Scientist: The target is the phosphocarrier protein NPr from Brenneria roseae: MLKEKITVRNKNGLHARPATILAKLSRRYQSKIELVYKDKIIKVKGIVGILSAGISGGSTLEVVCDGDDEQDAMCEIKALFASGFGEE

The starting nanobody, numbered sequentially, is: QVQLVQSGGGLVQAGGSLRLSCAASVRLSSFALIGWYRQAPGKQRELVADIFMSGFLIYADSGKGRFTISRDNAKNTVYLQMNRLKPEDTAVYYCHAYLRSDPSAEAWGQGTQVTVSS

Folding the sequences together gives this model.
Amino acid sequence: MLKEKITVRNKNGLHARPATILAKLSRRYQSKIELVYKDKIIKVKGIVGILSAGISGGSTLEVVCDGDDEQDAMCEIKALFASGFGEE
Amino acid sequence: QVQLVQSGGGLVQAGGSLRLSCAASVRLSSFALIGWYRQAPGKQRELVADIFMSGFLIYADSGKGRFTISRDNAKNTVYLQMNRLKPEDTAVYYCHAYLRSDPSAEAWGQGTQVTVSS
């Protein structure tokens, strides 16, 4: 199991577009992938939980990956967040 | 130190096509993602397209349906095919990558001017 802190760099946070991207990327992996935000556990292989959490730009959260492909999953999810989902 | 060497670009009339190339000094599997950004004069740098190690693709809305990112792993090269170019696509285009080993470690190409005349 891998746990990493990340910052949401894009100004508008995890709205519909980045939530969809995150869910689609996450579904490519066998590992369980979750965000921990304000003590809530958010499953990211569907968009409902992500959108409901109200994750704003500049927020800090934790990514948790647990499974056989957890290292590859964490690597790509960290890169996705680092890119700001291609948004400002 | 990773190097991204860009080629392609130049002057083209509206409606034309260009293909940008970005050759990496390392295997493409060294990157968590690699892709293209652009910066028009007086504007902030913006994403054009990304390709992830897994093959997952992201396109910005501005070029969606007109631009295609692809890669050739044997040549350590990433391409951006740009079709139906518009004057608003005029910008400096940058190849960009995040390393798998450290996503805070990024590499940038030197930039390639694309100018689309009306």

Colleague: Every structure and outcome here is predicted, with no binding measurements behind it.

Scientist: What does S104T do? Binder Ser104, in CDR3, has no steady target contact.

Colleague: Predicted affinity is essentially unchanged. Threonine makes no steady contact either, and the parent sequence keeps serine.

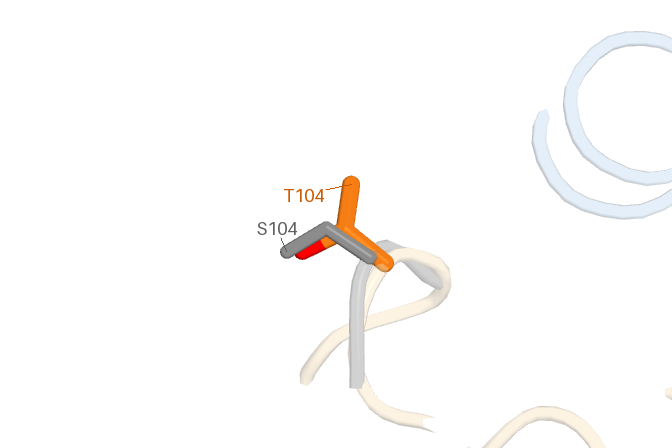
S104T, with no target residue near enough to draw; close-ups show old side chains gray, new ones orange and target residues blue. Only one of the repeated predictions is pictured each time, with dashes for its possible hydrogen bonds; only those that persist from model to model count as bonds in the text.

Scientist: And F56Q? This CDR2 phenylalanine rests against target Ile21, Lys24, Leu25 and Arg28.

Colleague: Predicted affinity falls sharply. Glutamine keeps only Lys24, though binder Phe52 picks up Leu25. A polar amide probably covers this largely nonpolar helix surface less well than an aromatic ring.

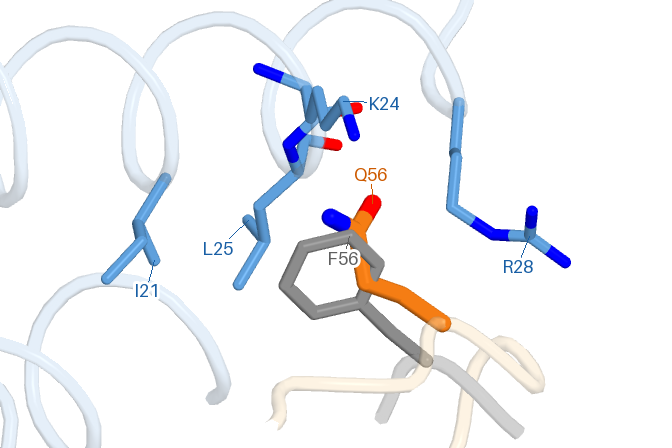
F56Q with target Ile21, Lys24, Leu25 and Arg28.

Scientist: What about Y98V in CDR3? The tyrosine touches target Ala82 and Ser83 and hydrogen-bonds to the Ala82 backbone.

Colleague: That is a predicted gain, and it becomes the parent sequence. Valine sits against target Ala79 instead, while binder Glu106 forms a salt bridge with target Arg9. The smaller side chain may make room for that pairing.

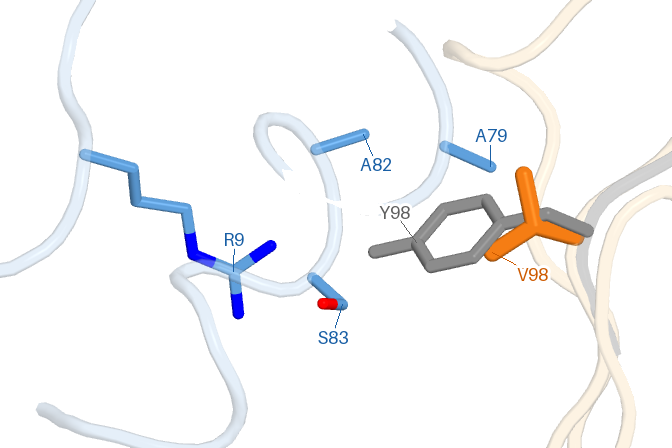
Y98V with target Arg9, Ala79, Ala82 and Ser83.

Scientist: How does F52P fare? Phe52, in CDR2, lies against target Glu76 and Leu80.

Colleague: It scores far below the parent sequence, and no reliable binding position emerges. Proline removes the aromatic surface and may also distort the backbone leading into the loop.

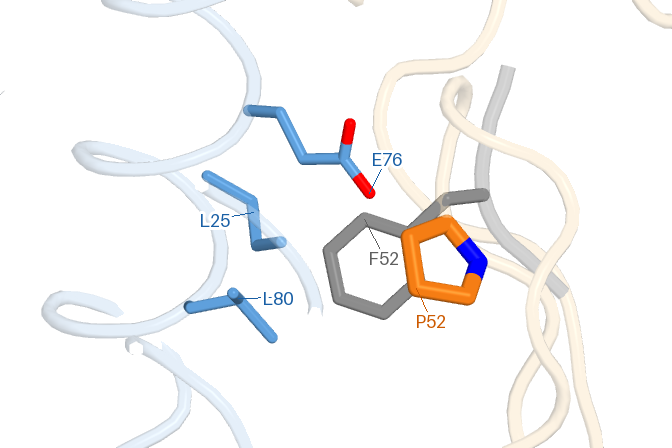
F52P with target Leu25, Glu76 and Leu80.

Scientist: Suppose L33M, M53R and V98Y come together. CDR1's Leu33 and CDR3's Val98 touch target Ala79, while Met53 in CDR2 has a backbone hydrogen bond to target Glu76.

Colleague: Predicted affinity is lower. Met33 keeps Ala79, Arg53 keeps the backbone bond and pairs with target Asp72, and Tyr98 regains its original contacts. However, binder Glu106 loses target Arg9, perhaps costing more than the new contacts repay.

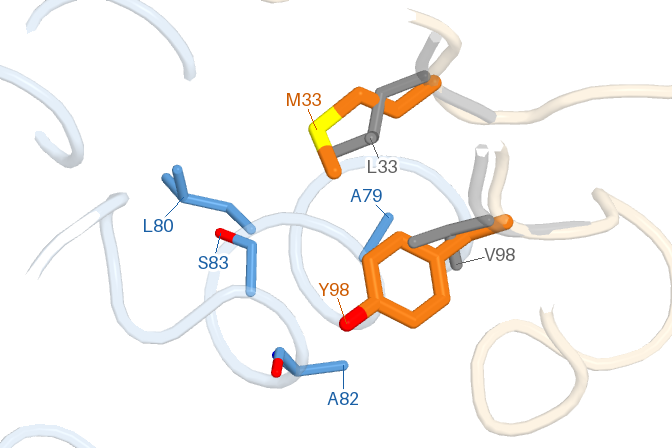
V98Y and L33M with target Ala79, Leu80, Ala82 and Ser83.

Scientist: Take M53N, G55Q and F56E, all in CDR2. Met53 bonds to target Glu76, Gly55 grazes Arg28, and Phe56 covers the patch around Ile21 and Leu25.

Colleague: The predicted loss is large, with no dependable docking. Putting a charge in place of the ring is a plausible cause, although the other mutations could contribute.

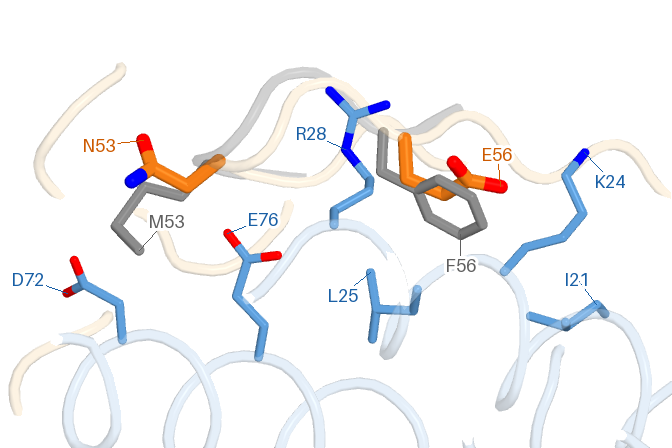
F56E and M53N with target Ile21, Lys24, Leu25, Arg28, Asp72 and Glu76.

Scientist: What of S54W, F56M and E106Q? Ser54 in CDR2 hydrogen-bonds to target Arg28 and Glu76, Phe56 covers that same patch, and Glu106 in CDR3 pairs with target Arg9.

Colleague: They are predicted to diminish binding greatly, leaving the complex uncertain. Tryptophan may be too bulky for serine's polar niche, but the ring at 56 and the charge at 106 vanish too.

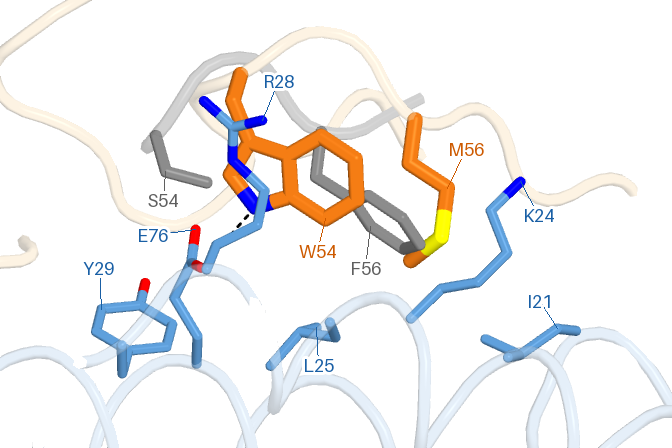
S54W and F56M with target Ile21, Lys24, Leu25, Arg28, Tyr29 and Glu76.

Scientist: And A32S, F52S and M53I? CDR1's Ala32 brushes target Cys75, Glu76 and Ala79, Phe52 touches Glu76 and Leu80, and Met53 bonds to Glu76.

Colleague: Predicted affinity drops steeply, without a trustworthy placement. Losing Phe52's cover over target Leu80 would fit the proline result, though it isn't isolated here.

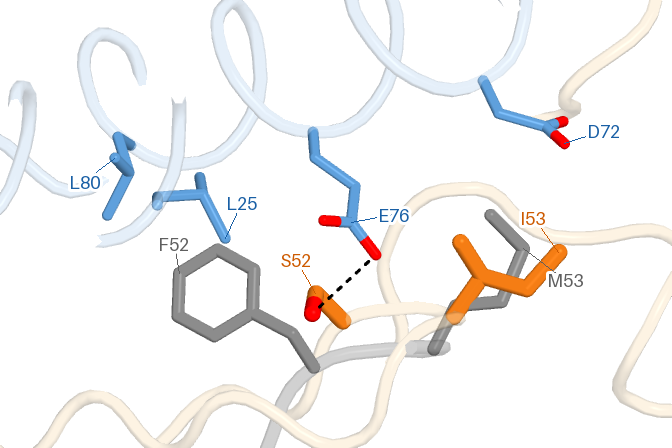
F52S and M53I with target Leu25, Asp72, Glu76 and Leu80.

Scientist: Consider L33M, M53R, V98Y and E106V. Leu33 and Val98 touch target Ala79, Met53 bonds to Glu76, and Glu106 pairs with Arg9.

Colleague: Predicted affinity rises, making this the parent sequence. Met33 and binder Pro103 contact Ala79, Arg53 keeps the backbone bond, and Tyr98 spans Ala79, Ala82 and Ser83. Only E106V separates this from the earlier triple mutant, so it makes the difference in this setting. Val106 has no steady target contact, so the contacts don't explain why. Perhaps glutamate is a burden once Tyr98 is present and its salt bridge is gone.

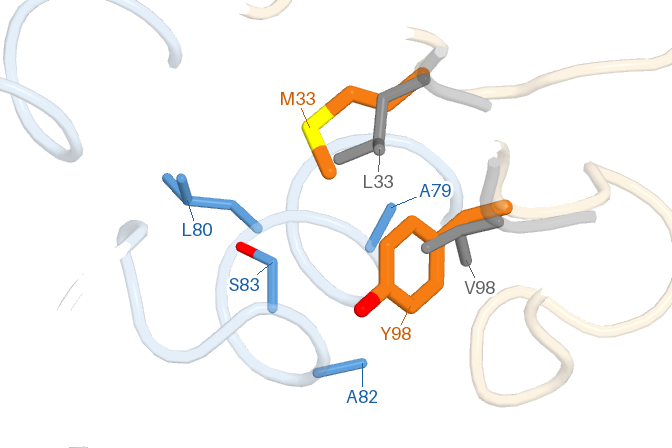
V98Y and L33M with target Ala79, Leu80, Ala82 and Ser83.

Scientist: What happens with S54T, G55I, Y98S and P103R? Ser54 bonds to target Arg28 and Glu76, with Gly55 just reaching Arg28. In CDR3, Tyr98 covers target Ala79, Ala82 and Ser83, and Pro103 covers Cys75, Lys78 and Ala79.

Colleague: This mutant scores far below the parent sequence and finds no convincing orientation. Branched side chains may strain the CDR2 turn, and arginine could repel target Lys78.

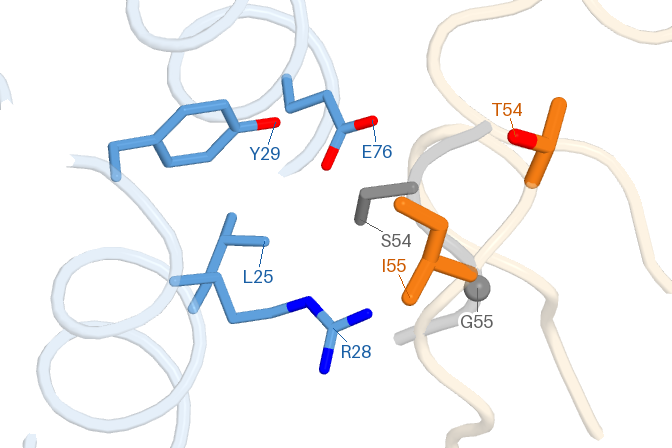
S54T and G55I, laid onto the parent sequence's pose, with target Leu25, Arg28, Tyr29 and Glu76.

Scientist: How about F52K, R53G, G55A and P103A? Phe52 touches target Leu25, Glu76 and Leu80, Arg53 bonds to Glu76, Gly55 skims Arg28, and Pro103 meets Cys75, Lys78 and Ala79.

Colleague: A large predicted loss follows, and the binding position is unresolved. Lysine probably suits the two target leucines poorly, though any of these mutations could contribute.

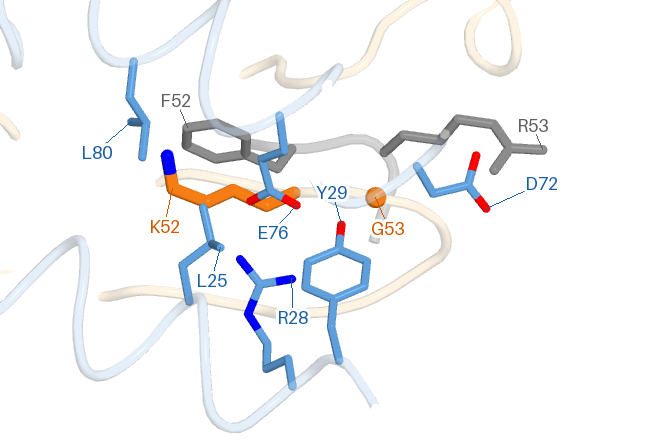
F52K and R53G with target Leu25, Arg28, Tyr29, Asp72, Glu76 and Leu80.

Scientist: And S54D, Y98N and P103V? Ser54 links target Arg28 and Glu76, while Tyr98 and Pro103 lie along the target helix from Cys75 to Ser83.

Colleague: Predicted affinity is much lower. Asp54 gains a salt bridge to target Arg28 and a hydrogen bond to Tyr29, but sits near the like-charged Glu76, which loses its bond to binder Arg53. Asn98 scarcely reaches the helix, while Val103 retains Lys78 and Ala79. Repulsion and thinner packing probably outweigh the new bonds.

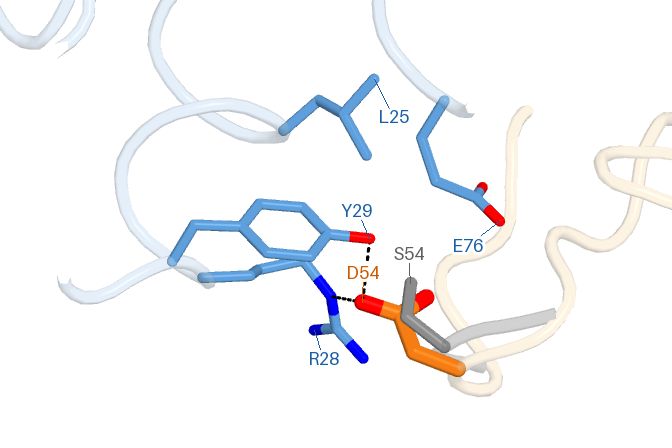
S54D with target Leu25, Arg28, Tyr29 and Glu76.

Scientist: What about F31L, L99P and P103L? Neither Phe31 in CDR1 nor Leu99 in CDR3 steadily touches the target, while Pro103 meets its Cys75, Lys78 and Ala79.

Colleague: These are predicted to boost binding, and the parent sequence takes them up. Leu103 covers target Lys78, Ala79 and Ala82. Binder Met33 gains Ser83 and Phe52 trades Leu25 for Ala79, although the backbone bonds from Arg53 and Ser54 to Glu76 disappear. Better nonpolar packing may explain it, but Leu31 and Pro99, still without steady contacts, could help by shaping the loops.

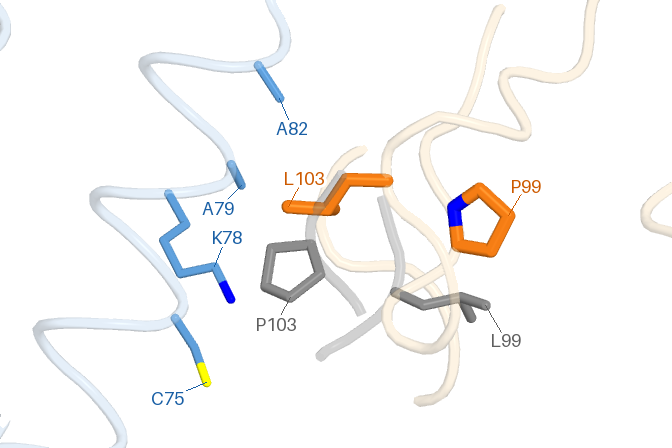
P103L and L99P with target Cys75, Lys78, Ala79 and Ala82.

Scientist: Suppose L31F, R53M, P99L and L103P restore the starting residues. Leu31 and Pro99 lack steady contacts, Arg53 only brushes target Glu76, and Leu103 covers Lys78, Ala79 and Ala82.

Colleague: Predicted affinity falls. The backbone bonds to Glu76 return, and binder Arg100 pairs with target Asp72. Yet Pro103 trades Ala82 for Cys75, Met33 loses Ser83 and Phe52 loses Ala79, suggesting that this packing matters more than those polar links.

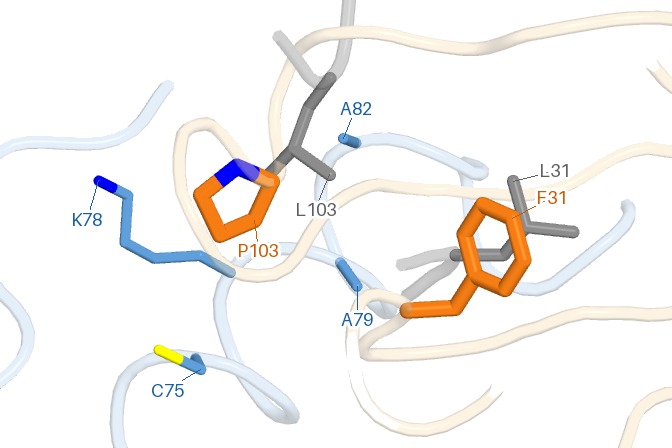
L103P and L31F with target Cys75, Lys78, Ala79 and Ala82.

Scientist: How do S54A, Y98L and L103S fare? Ser54 bonds to target Arg28 and Glu76, Tyr98 touches Ala82 and Ser83, and Leu103 covers Lys78, Ala79 and Ala82.

Colleague: They bring a heavy predicted loss. Ala54 keeps only the backbone bond to Arg28, Leu98 contacts Ala79, and Ser103 hardly reaches Lys78. The nanobody shifts, bringing its Lys64 near target Arg17, a like charge. Losing both the hydroxyl at 54 and CDR3 packing probably loosens the fit.

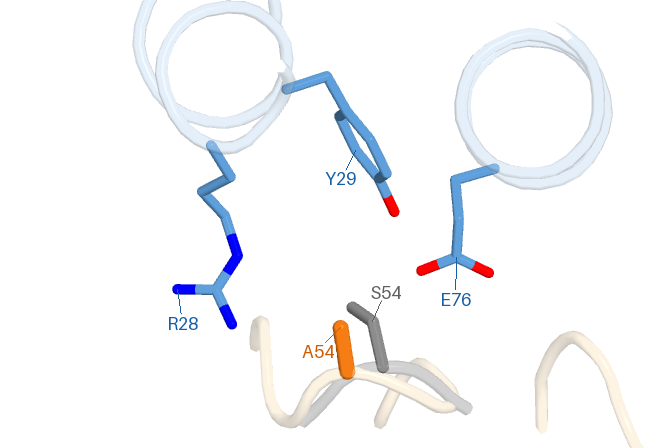
S54A with target Arg28, Tyr29 and Glu76.

Scientist: And M33V, R53M, Y98R and V106E? Met33 touches target Ser83, Arg53 grazes Glu76, Tyr98 meets Ala82 and Ser83, and Val106 has no steady partner.

Colleague: The mutant scores far below the parent sequence, with no credible docked arrangement. Arginine may be poorly accommodated against these small, uncharged residues, but its effect can't be separated from the rest.

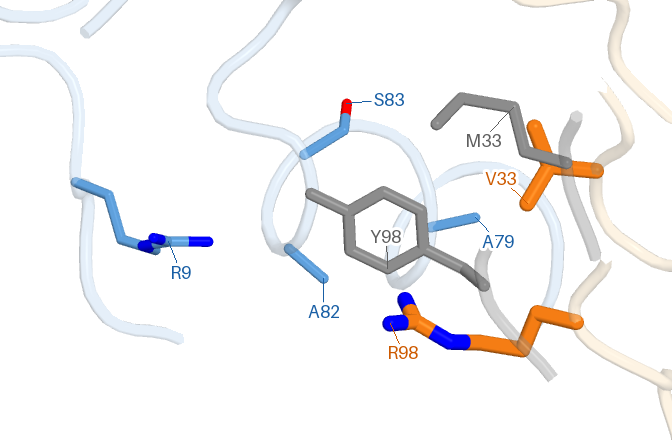
Y98R and M33V with target Arg9, Ala79, Ala82 and Ser83.

Scientist: Which design comes out best?

Colleague: The one carrying F31L, L33M, M53R, L99P, P103L and E106V. Its predicted affinity is far higher than the start's, and its interface is confidently modelled: QVQLVQSGGGLVQAGGSLRLSCAASVRLSSLAMIGWYRQAPGKQRELVADIFRSGFLIYADSGKGRFTISRDNAKNTVYLQMNRLKPEDTAVYYCHAYPRSDLSAVAWGQGTQVTVSS

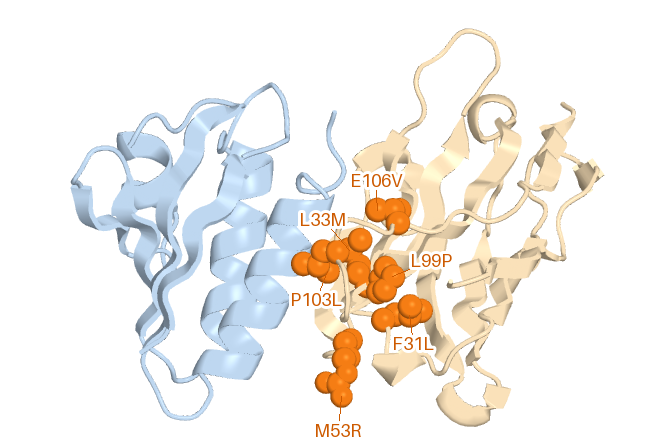
The whole final complex, with the target pale blue, the binder pale orange and side chains differing from the start as orange spheres.

Scientist: So what does this target want from a binder?

Colleague: The predictions favor nonpolar cover over two helices. Binder Phe56 spans target Ile21, Lys24, Leu25 and Arg28, while Phe52 covers Glu76, Ala79 and Leu80. These aromatics have the clearest support, since replacing either alone brings a large predicted loss. Binder Ile58 and framework Leu47 add contacts to target Ile21 and Gly86, but remain untested.

Small, neutral Ser54 appears well suited to bridging target Arg28 and Glu76. Binder Leu103, Tyr98 and Met33 cover the target stretch from Lys78 to Ser83. Position 98 depends on context: valine is favored alongside Glu106, while tyrosine does well with Val106.

The predictions argue against giving up either ring. From combined mutants only, they also discourage bulk or negative charge at 54, replacing Gly55, and small polar or positively charged residues at 98 and 103. An extra salt bridge does not reliably raise predicted affinity, especially when packing is lost with it.